Substitutions in a nanobody designed against a methyltransferase DNA-binding domain

The target was a methylated-DNA-[protein]-cysteine S-methyltransferase DNA binding domain-containing protein from the Terrabacteria group: MNGTFHSVYEIVARIPEGKVATYGQIAQMLGKPRGARLVGWAMRAAPEHLDLPCHRVINRLGEMAPDYVFGGAHIQRALLEGEGVTFDRHGRVNMERHRWIG

The starting binder was a nanobody (VHH): QVQLQESGGGLVQAGGSLRLSCAASGTLSKDMDSGWYRQAPGKERELVAGITYDGETFYADSVKSRFTISRDNAKNTVYLQMNSLKPEDTAVYYCAAINILYGPTDYWGQGTQVTVSS

Here is the predicted structure of the unmutated complex.
């Protein structure tokens, strides 16, 4: 994948433990305000050897990624809970507490 | 629900071309993207090319400039034009309809074999 994917990975690597970022937020940080789908494609292509905290990237609703991406939505949630991330009664991340400001 | 059917695979000599087609039955969601993946024997499935619903395209570095993904919305079909084929392109190629940001599942075709002889 191209150099834009590399720029996505550099941003993702900086998301702190206990914080999350949305696909759209990362796209805005790249100067691509309509690029959330590009970020989503980059996450699917992320090399394992980079050991990126991909679990900290979520959609704008605070929802977990589809099952095939992380070995299941329960795996992503467990990883975030281990970092102190909290969830509402609908299983969505408490975004006011945990959204990374950048 | 969506069912995907690939066609166009086969045996080709190095330097040759093939065009893969992926016809979708049913109605694709307006939020779904499409992609081609491939899996060679003993290797993990890898992304080859993707196309967003609004037409933006992405390619693996190993196929960039040789392969072109495209979509015909009237025919509900996604294509992969493969030029300058190399033996290392030998794999089963799968098309997918993907909800990249939302949705419960991706849809996958059954795969089509591409074999490139030296």
């Amino acid at each position: 994948m191209n150099g834009t994917f590399h720029s996505v990975y550099e941003i993702v690597a900086r998301i702190p433990e206990g914080k999350v970022a949305t696909y759209g937020q990362i796209a805005q940080m790249l100067g691509k305000p309509r690029g959330a789908r590009l970020v989503g494609w980059a996450m699917r292509a992320a090399p394992e050897h980079l050991d990126l905290p991909c679990h900290r990237v979520i959609n704008r609703l605070g929802e977990m990624a589809p099952d095939y991406v992380f070995g299941g939505a329960h795996i992503q949630r467990a990883l975030l809970e281990g970092e102190g991330v909290t969830f509402d009664r609908h299983g969505r991340v408490n975004m006011e507490r945990h959204r990374w400001i950048g | 629900q969506v069912q995907l059917q690939e066609s166009g695979g086969g045996l080709v000599q190095a330097g040759g071309s093939l065009r893969l087609s992926c016809a979708a039955s049913g109605t694709l969601s307006k939020d779904m993207d499409s992609g081609w993946y491939r899996q060679a024997p003993g290797k993990e499935r890898e992304l080859v090319a993707g196309i967003t619903y609004d037409g933006e395209t992405f390619y693996a570095d190993s196929v960039k400039s040789r392969f072109t993904i495209s979509r015909d919305n009237a025919k509900n079909t996604v294509y992969l034009q493969m030029n300058s084929l190399k033996p290392e392109d030998t794999a089963v190629y799968y098309c997918a309809a993907i909800n990249i940001l939302y949705g419960p599942t991706d849809y996958w075709g059954q795969g089509t074999q591409v074999t490139v002889s030296s």

The site centred on the target helix carrying Arg37, Trp41 and Arg44. The binder's Asp33 and Asp106 formed salt bridges with Arg37 and Arg44 respectively, while its Leu47, Phe58, Ile98 and Ile100 gathered around Trp41. Numbering is sequential along each chain, with no antibody scheme.

All structures and outcomes here were computed, and no affinity was measured. Each mutant was built on the best design so far, the incumbent, and compared with it.

1. D31W replaced a CDR1 aspartate whose backbone hydrogen-bonded to target Arg37. Relative to the incumbent, predicted binding was essentially unchanged, and the starting design stayed. Trp31 made the same bond, which presumably depended little on the side chain.

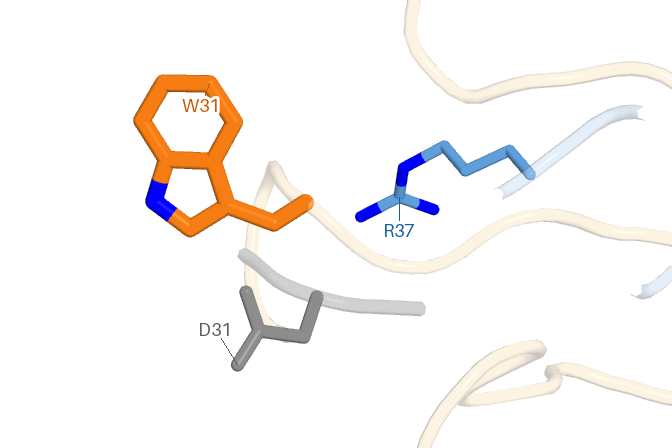
D31W beside target Arg37, with the old side chain gray, the new one orange and target residues blue. Here and below, any dashes link polar atoms that lie close in one sampled model; the discussion ignores those that don't recur across predictions.

2. D31S, I98F and L101R altered that aspartate and two CDR3 residues: Ile98 lay against target Trp41, and Leu101 against target Tyr23, Ala36 and Arg37. Predicted affinity decreased. The mutant could not be placed reliably. Putting a positive charge beside target Arg37 may have hurt, but L101R was never tried alone.

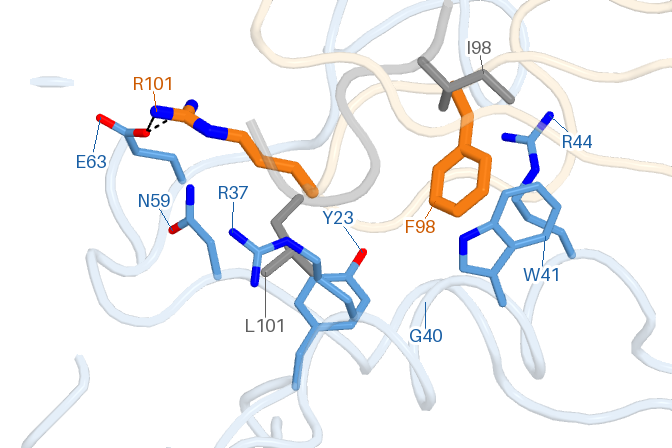
L101R and I98F with target Tyr23, Arg37, Trp41 and Arg44.

3. M32D, I98V and N99D changed residues that respectively grazed target Arg37, rested on Trp41 and brushed Arg44. Together they weakened modelled binding. No dependable complex emerged, so adding acids near the target's arginines was evidently not enough, at least alongside a smaller residue 98.

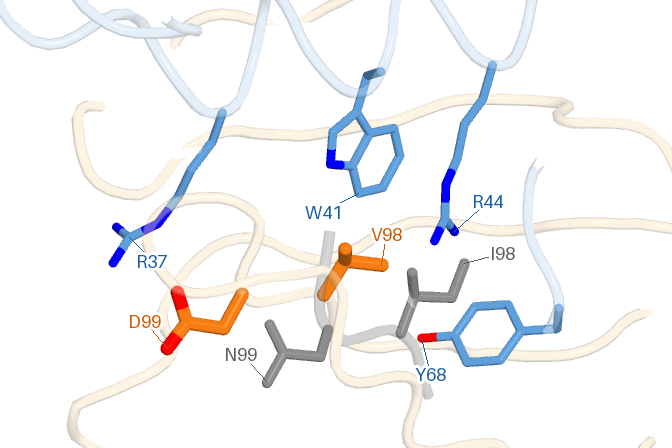
I98V and N99D with target Arg37, Trp41, Arg44 and Tyr68.

4. D31W returned with G35H and G103F, replacing glycines that just reached target Trp41 and Pro66 respectively. The combination seemed to hurt predicted binding badly, and its docking was uncertain. Since D31W alone was neutral, suspicion fell on one or both glycine substitutions, perhaps through crowding.

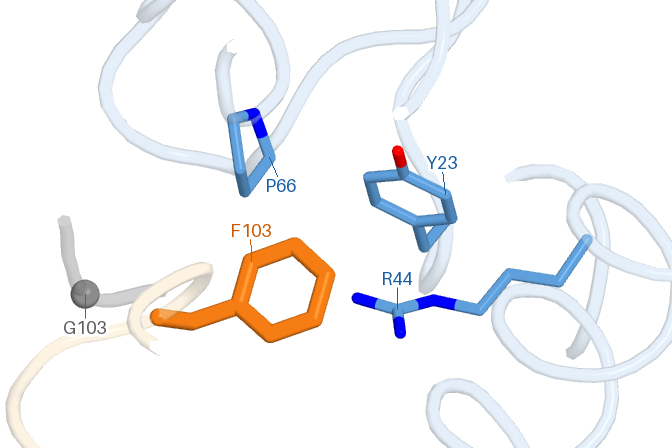
G103F, laid onto the earlier design's pose, with target Tyr23, Arg44 and Pro66.

5. D33N changed the aspartate that lay against target Arg37 and Trp41, salt-bridging the first and hydrogen-bonding to the second. Relative to the incumbent, predicted binding deteriorated sharply, leaving no trustworthy pose. Asparagine keeps nearly the same shape and can still hydrogen-bond, so the missing charge was the likely cause.

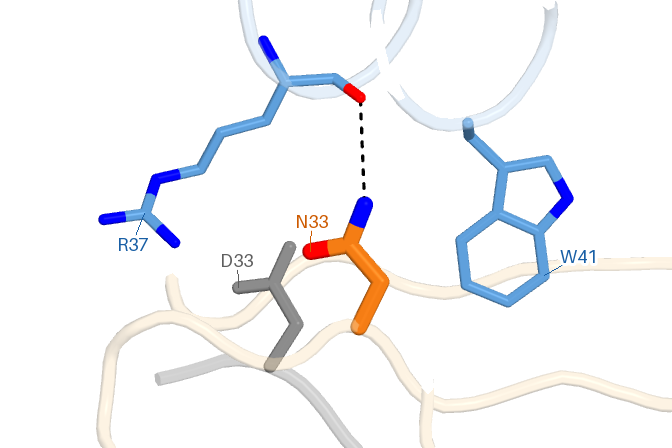
D33N with target Arg37 and Trp41.

6. G35Y, T52F and F58I replaced a glycine at the edge of target Trp41, a threonine against target Arg37, and a phenylalanine nestled among target Phe5, Leu38 and Trp41. Computed affinity fell steeply. The binder found no convincing position, and the effects of adding two rings and removing another could not be separated.

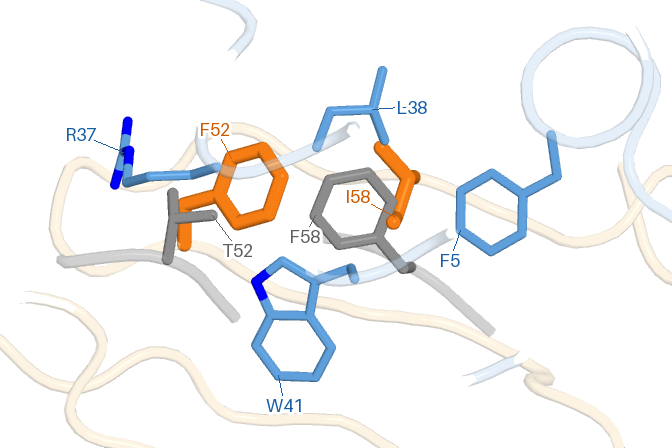
F58I and T52F with target Phe5, Arg37, Leu38 and Trp41.

7. F58Y, N99L and G103N altered the same phenylalanine and two residues in glancing contact with target Arg44 and Pro66 respectively. They weakened predicted binding. Without a reliable complex, there were no contacts to explain why.

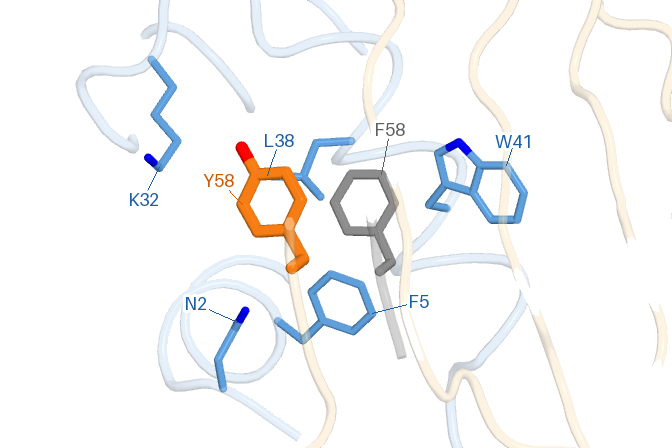
F58Y with target Asn2, Phe5, Leu38 and Trp41.

8. D33L put a hydrocarbon in place of the aspartate bonded to target Arg37 and Trp41. It seemed to damage modelled binding severely, and the pose was again unresolved. Leucine and asparagine both lack the carboxylate, which this arrangement apparently needed opposite the arginine.

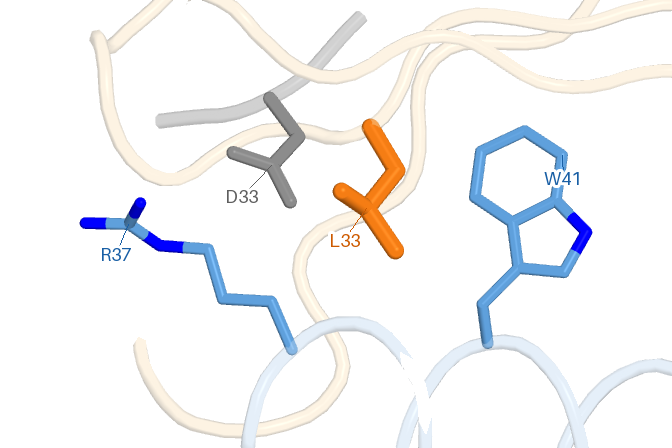
D33L with target Arg37 and Trp41.

9. G50Y, Y102L and D106Y were combined. Gly50 had skimmed target Trp41, Tyr102 had skimmed target Asn59, Arg60 and Glu63, and Asp106 had paired with target Arg44 and hydrogen-bonded to target Tyr68. Against the incumbent, predicted binding deteriorated greatly, with no credible docking. Loss of the salt bridge was one plausible contributor.

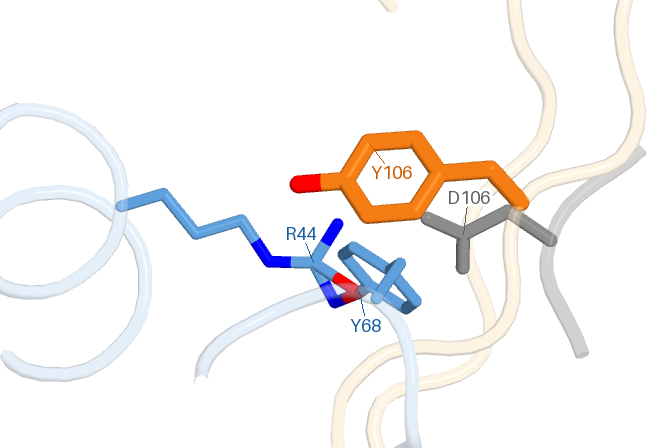
D106Y, laid onto the earlier design's pose, with target Arg44 and Tyr68.

10. P104T replaced a CDR3 proline in marginal contact with target Pro66. Predicted affinity increased, and this mutant became the incumbent. Thr104 made no consistent contact itself, but binder Tyr37 now met target Trp41 and binder Ile98 reached target Arg44, while binder Asp61 lost its hydrogen bond to the backbone of target Met1. The benefit was probably indirect: removing the proline's constraint may have let the loop settle differently.

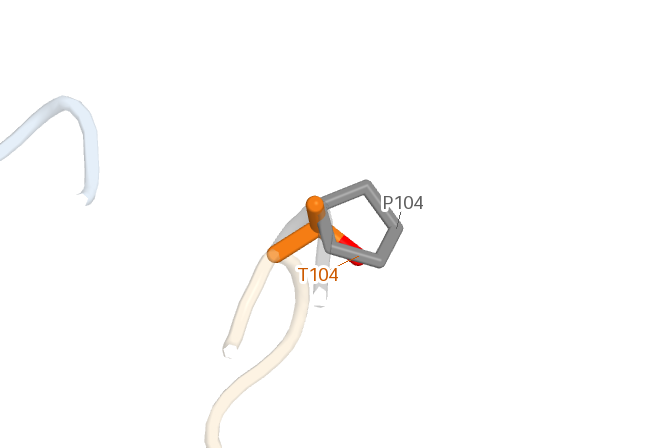
P104T, with no target residue close enough to be drawn.

11. D31S, T52R and G103Q came next. Asp31 now had a salt bridge as well as its backbone bond to target Arg37, Thr52 lay against that arginine, and Gly103 grazed target Pro66. The substitutions greatly weakened predicted binding, and no pose could be trusted. Removing an acid and adding a base around target Arg37 may have been electrostatically costly.

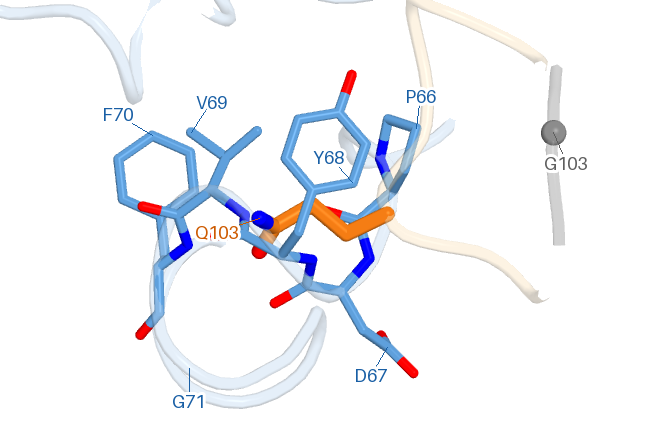
G103Q, laid onto the earlier design's pose, with target Pro66, Tyr68, Val69 and Phe70.

12. S34P, Y102L and D106S replaced a serine that brushed target Trp41, a tyrosine against target Asn59 and Leu61, and the acid paired with target Arg44. The set seemed to hurt computed binding heavily. Pro34 and Ser106 made no lasting contact, Leu102 only grazed target Pro66, and binder Leu47, Thr52 and Ile98 each lost contact with part of the target. As in mutant 9, Tyr102 and Asp106 went together, so their contributions remained entangled.

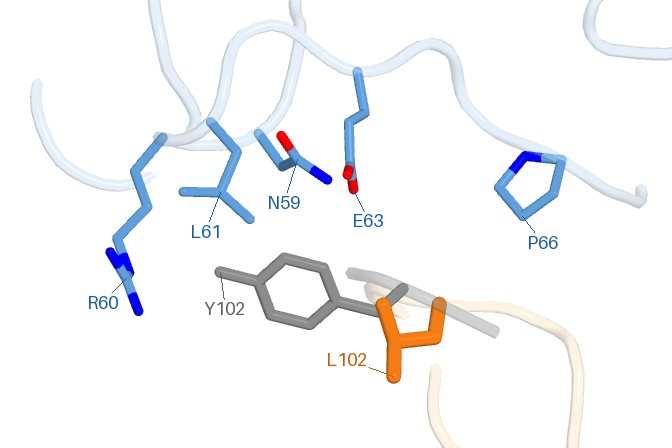
Y102L with target Asn59, Arg60, Leu61, Glu63 and Pro66.

13. I98F alone enlarged the residue lying against target Trp41 and Arg44. Relative to the incumbent, predicted binding deteriorated. Phe98 kept both partners, but binder Asp31 lost its salt bridge to target Arg37, binder Thr52 left that arginine, and binder Tyr37 left target Trp41. In this pose the ring seemed to fit at its neighbours' expense.

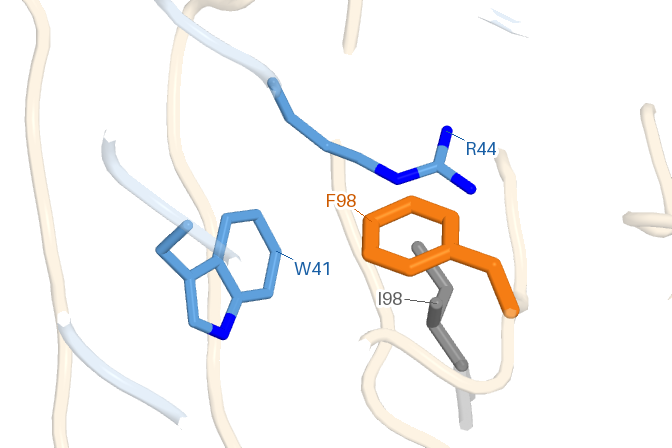
I98F with target Trp41 and Arg44.

14. S34T, I98F and G103Y combined that substitution, against target Trp41 and Arg44, with changes at residues that only fringed target Trp41 and Pro66 respectively. Predicted affinity rose greatly, and all three entered the new incumbent. The pose shifted. Thr34 stayed peripheral and Phe98 held the same partners, while Tyr103 reached target Cys54, His55, Ile75 and Gln76. Binder Met32 met target Phe70, and the binder's framework Tyr37 and Glu44 hydrogen-bonded to the backbone of target Arg44 and Glu48 respectively. Binder Asp31 and Asp33 gave up their salt bridges to target Arg37. The tyrosine plausibly anchored a new arrangement, although its effect was never isolated from that of S34T.

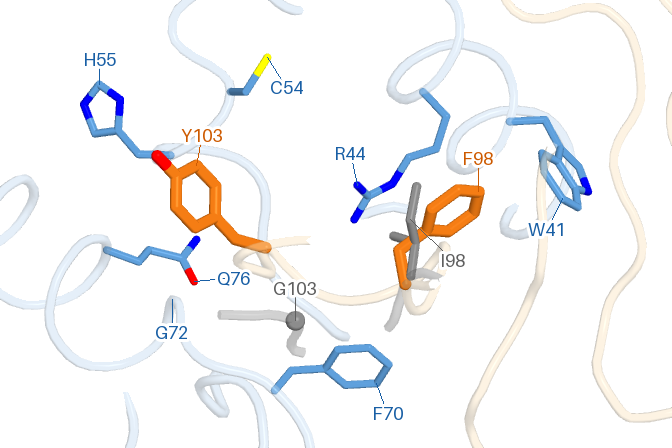
G103Y and I98F, with the old binder laid onto the new pose, beside target Trp41, Arg44, Cys54, His55 and Gln76.

15. F98I restored isoleucine where the ring lay against target Trp41 and Arg44. It greatly weakened modelled binding. Ile98 touched both, but the pose moved: binder Asp33 returned to target Arg37 and Trp41, while binder Met32 lost target Phe70 and binder Tyr37 lost its backbone partner at target Arg44. Phenylalanine, unfavourable in mutant 13, thus appeared necessary to hold the arrangement reached with Thr34 and Tyr103.

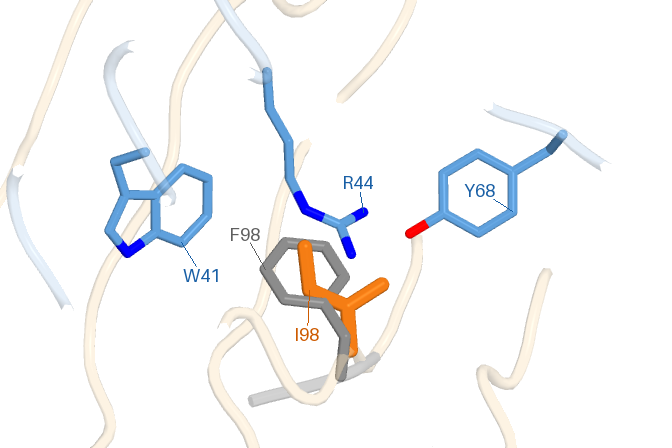
F98I, with the old binder laid onto the new pose, beside target Trp41, Arg44 and Tyr68.

16. F58A removed the CDR2 ring that sat against target Phe5 and Trp41. It seemed to hurt predicted binding badly. Ala58 only brushed target Leu38, probably leaving the target's aromatic patch poorly covered.

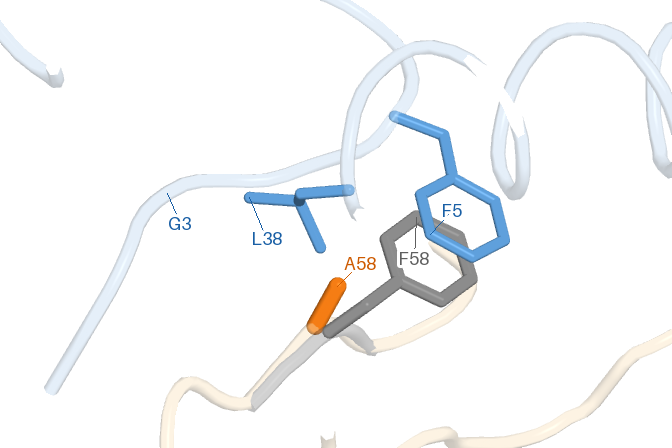
F58A, with the old binder laid onto the new pose, beside target Gly3, Phe5 and Leu38.

17. L101M exchanged the leucine against target Tyr23, Ala36 and Arg37. Relative to the incumbent, predicted binding held about level, and Leu101 was retained. Methionine met the same residues, and binder Ile100 gained contact with target Arg44. This spot apparently accepted either hydrophobic side chain of similar size.

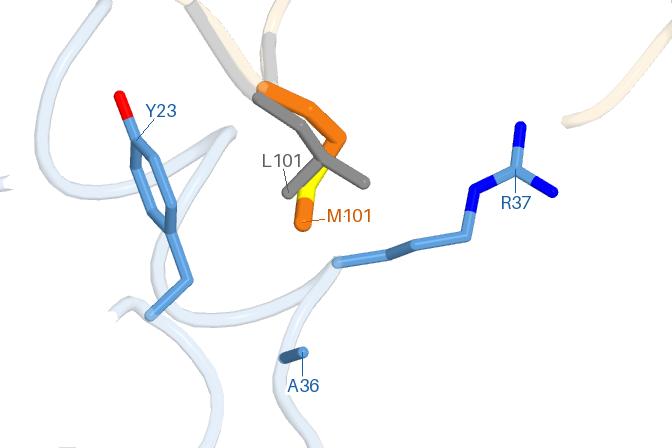
L101M with target Tyr23, Ala36 and Arg37.

18. F58Y, now alone, added a hydroxyl to the ring against target Phe5 and Trp41. Computed affinity dropped steeply. Tyr58 kept those partners and added target Leu38, but the framework contacts rearranged. Binder Tyr37 lost its hydrogen bond to the backbone of target Arg44, and binder Leu47 moved from target Arg44 and Ala45 to Phe5. Together with F58A, this suggested a close-fitting nonpolar site that needed a ring but accommodated a hydroxyl poorly.

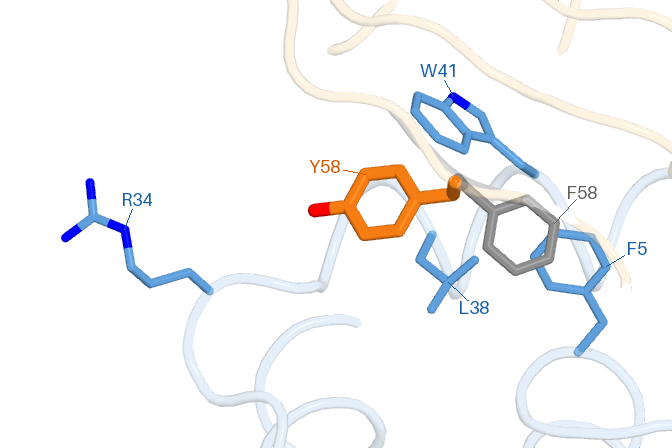
F58Y, with the old binder laid onto the new pose, beside target Phe5, Arg34, Leu38 and Trp41.

19. T52K, D54E and T105A were made together. Thr52 had rested on target Trp41, Asp54 had salt-bridged target Arg37, and Thr105 had hydrogen-bonded to the backbone of target Gly71 and Gly72. The substitutions greatly weakened predicted binding, and the pose shifted. Glu54 kept the salt bridge, but Lys52 brought a like charge against target Arg37, and Ala105 only skimmed target Arg44 and Val69. Binder Asp33 again paired with target Arg37, while binder Tyr37 and Glu44 lost their bonds to the target backbone. Repulsion and the loss of Thr105's hydrogen bonds were both plausible causes.

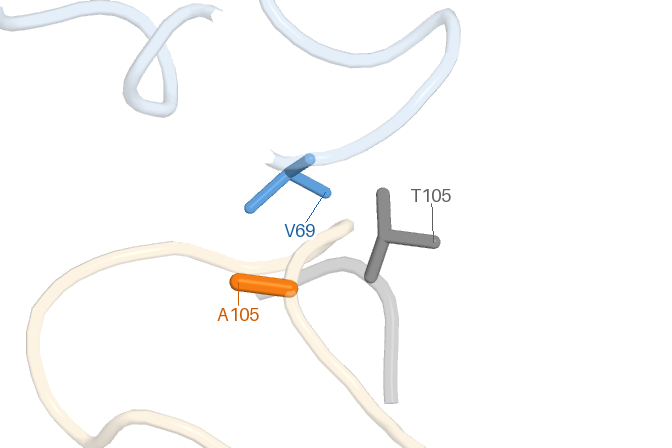
T105A, with the old binder laid onto the new pose, beside target Val69.

The best design was mutant 14, carrying S34T, I98F, G103Y and P104T. It was predicted to bind far better than the start, with a confidently modelled interface: QVQLQESGGGLVQAGGSLRLSCAASGTLSKDMDTGWYRQAPGKERELVAGITYDGETFYADSVKSRFTISRDNAKNTVYLQMNSLKPEDTAVYYCAAFNILYYTTDYWGQGTQVTVSS

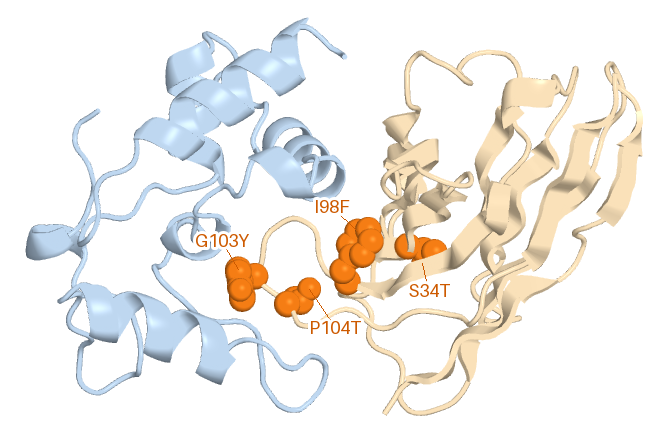
The whole final complex, with the target pale blue, the binder pale orange and side chains that differ from the start as orange spheres.

The predictions favoured nonpolar cover for target Trp41, above all from phenylalanines at binder positions 58 and 98, supported by binder Leu47 and Ile100. Phe98 paid off only in the company of Thr34 and Tyr103, the latter reaching the patch around target Cys54 and His55. Position 101 took leucine or methionine. Threonine was preferred to proline at 104, and in the final pose it hydrogen-bonded to target Arg44, while binder Thr105 bonded to the target's Gly71–Gly72 backbone. The binder's framework also contributed hydrogen bonds through Tyr37 and Glu44.

The favoured designs set acids against the target's arginines. Binder Asp106 paired with Arg44, while Arg37 was met by binder Asp33 in the starting pose and by binder Asp54 and Glu56 in the final one. The predictions argued against alanine or tyrosine at 58, a return to isoleucine at 98 in the final design, and an uncharged residue 33 in the starting pose. Less certainly, since these came only in combinations, they disfavoured positive charge near target Arg37, bulk at binder positions 35 and 50, and loss of binder Tyr102, Thr105 or Asp106.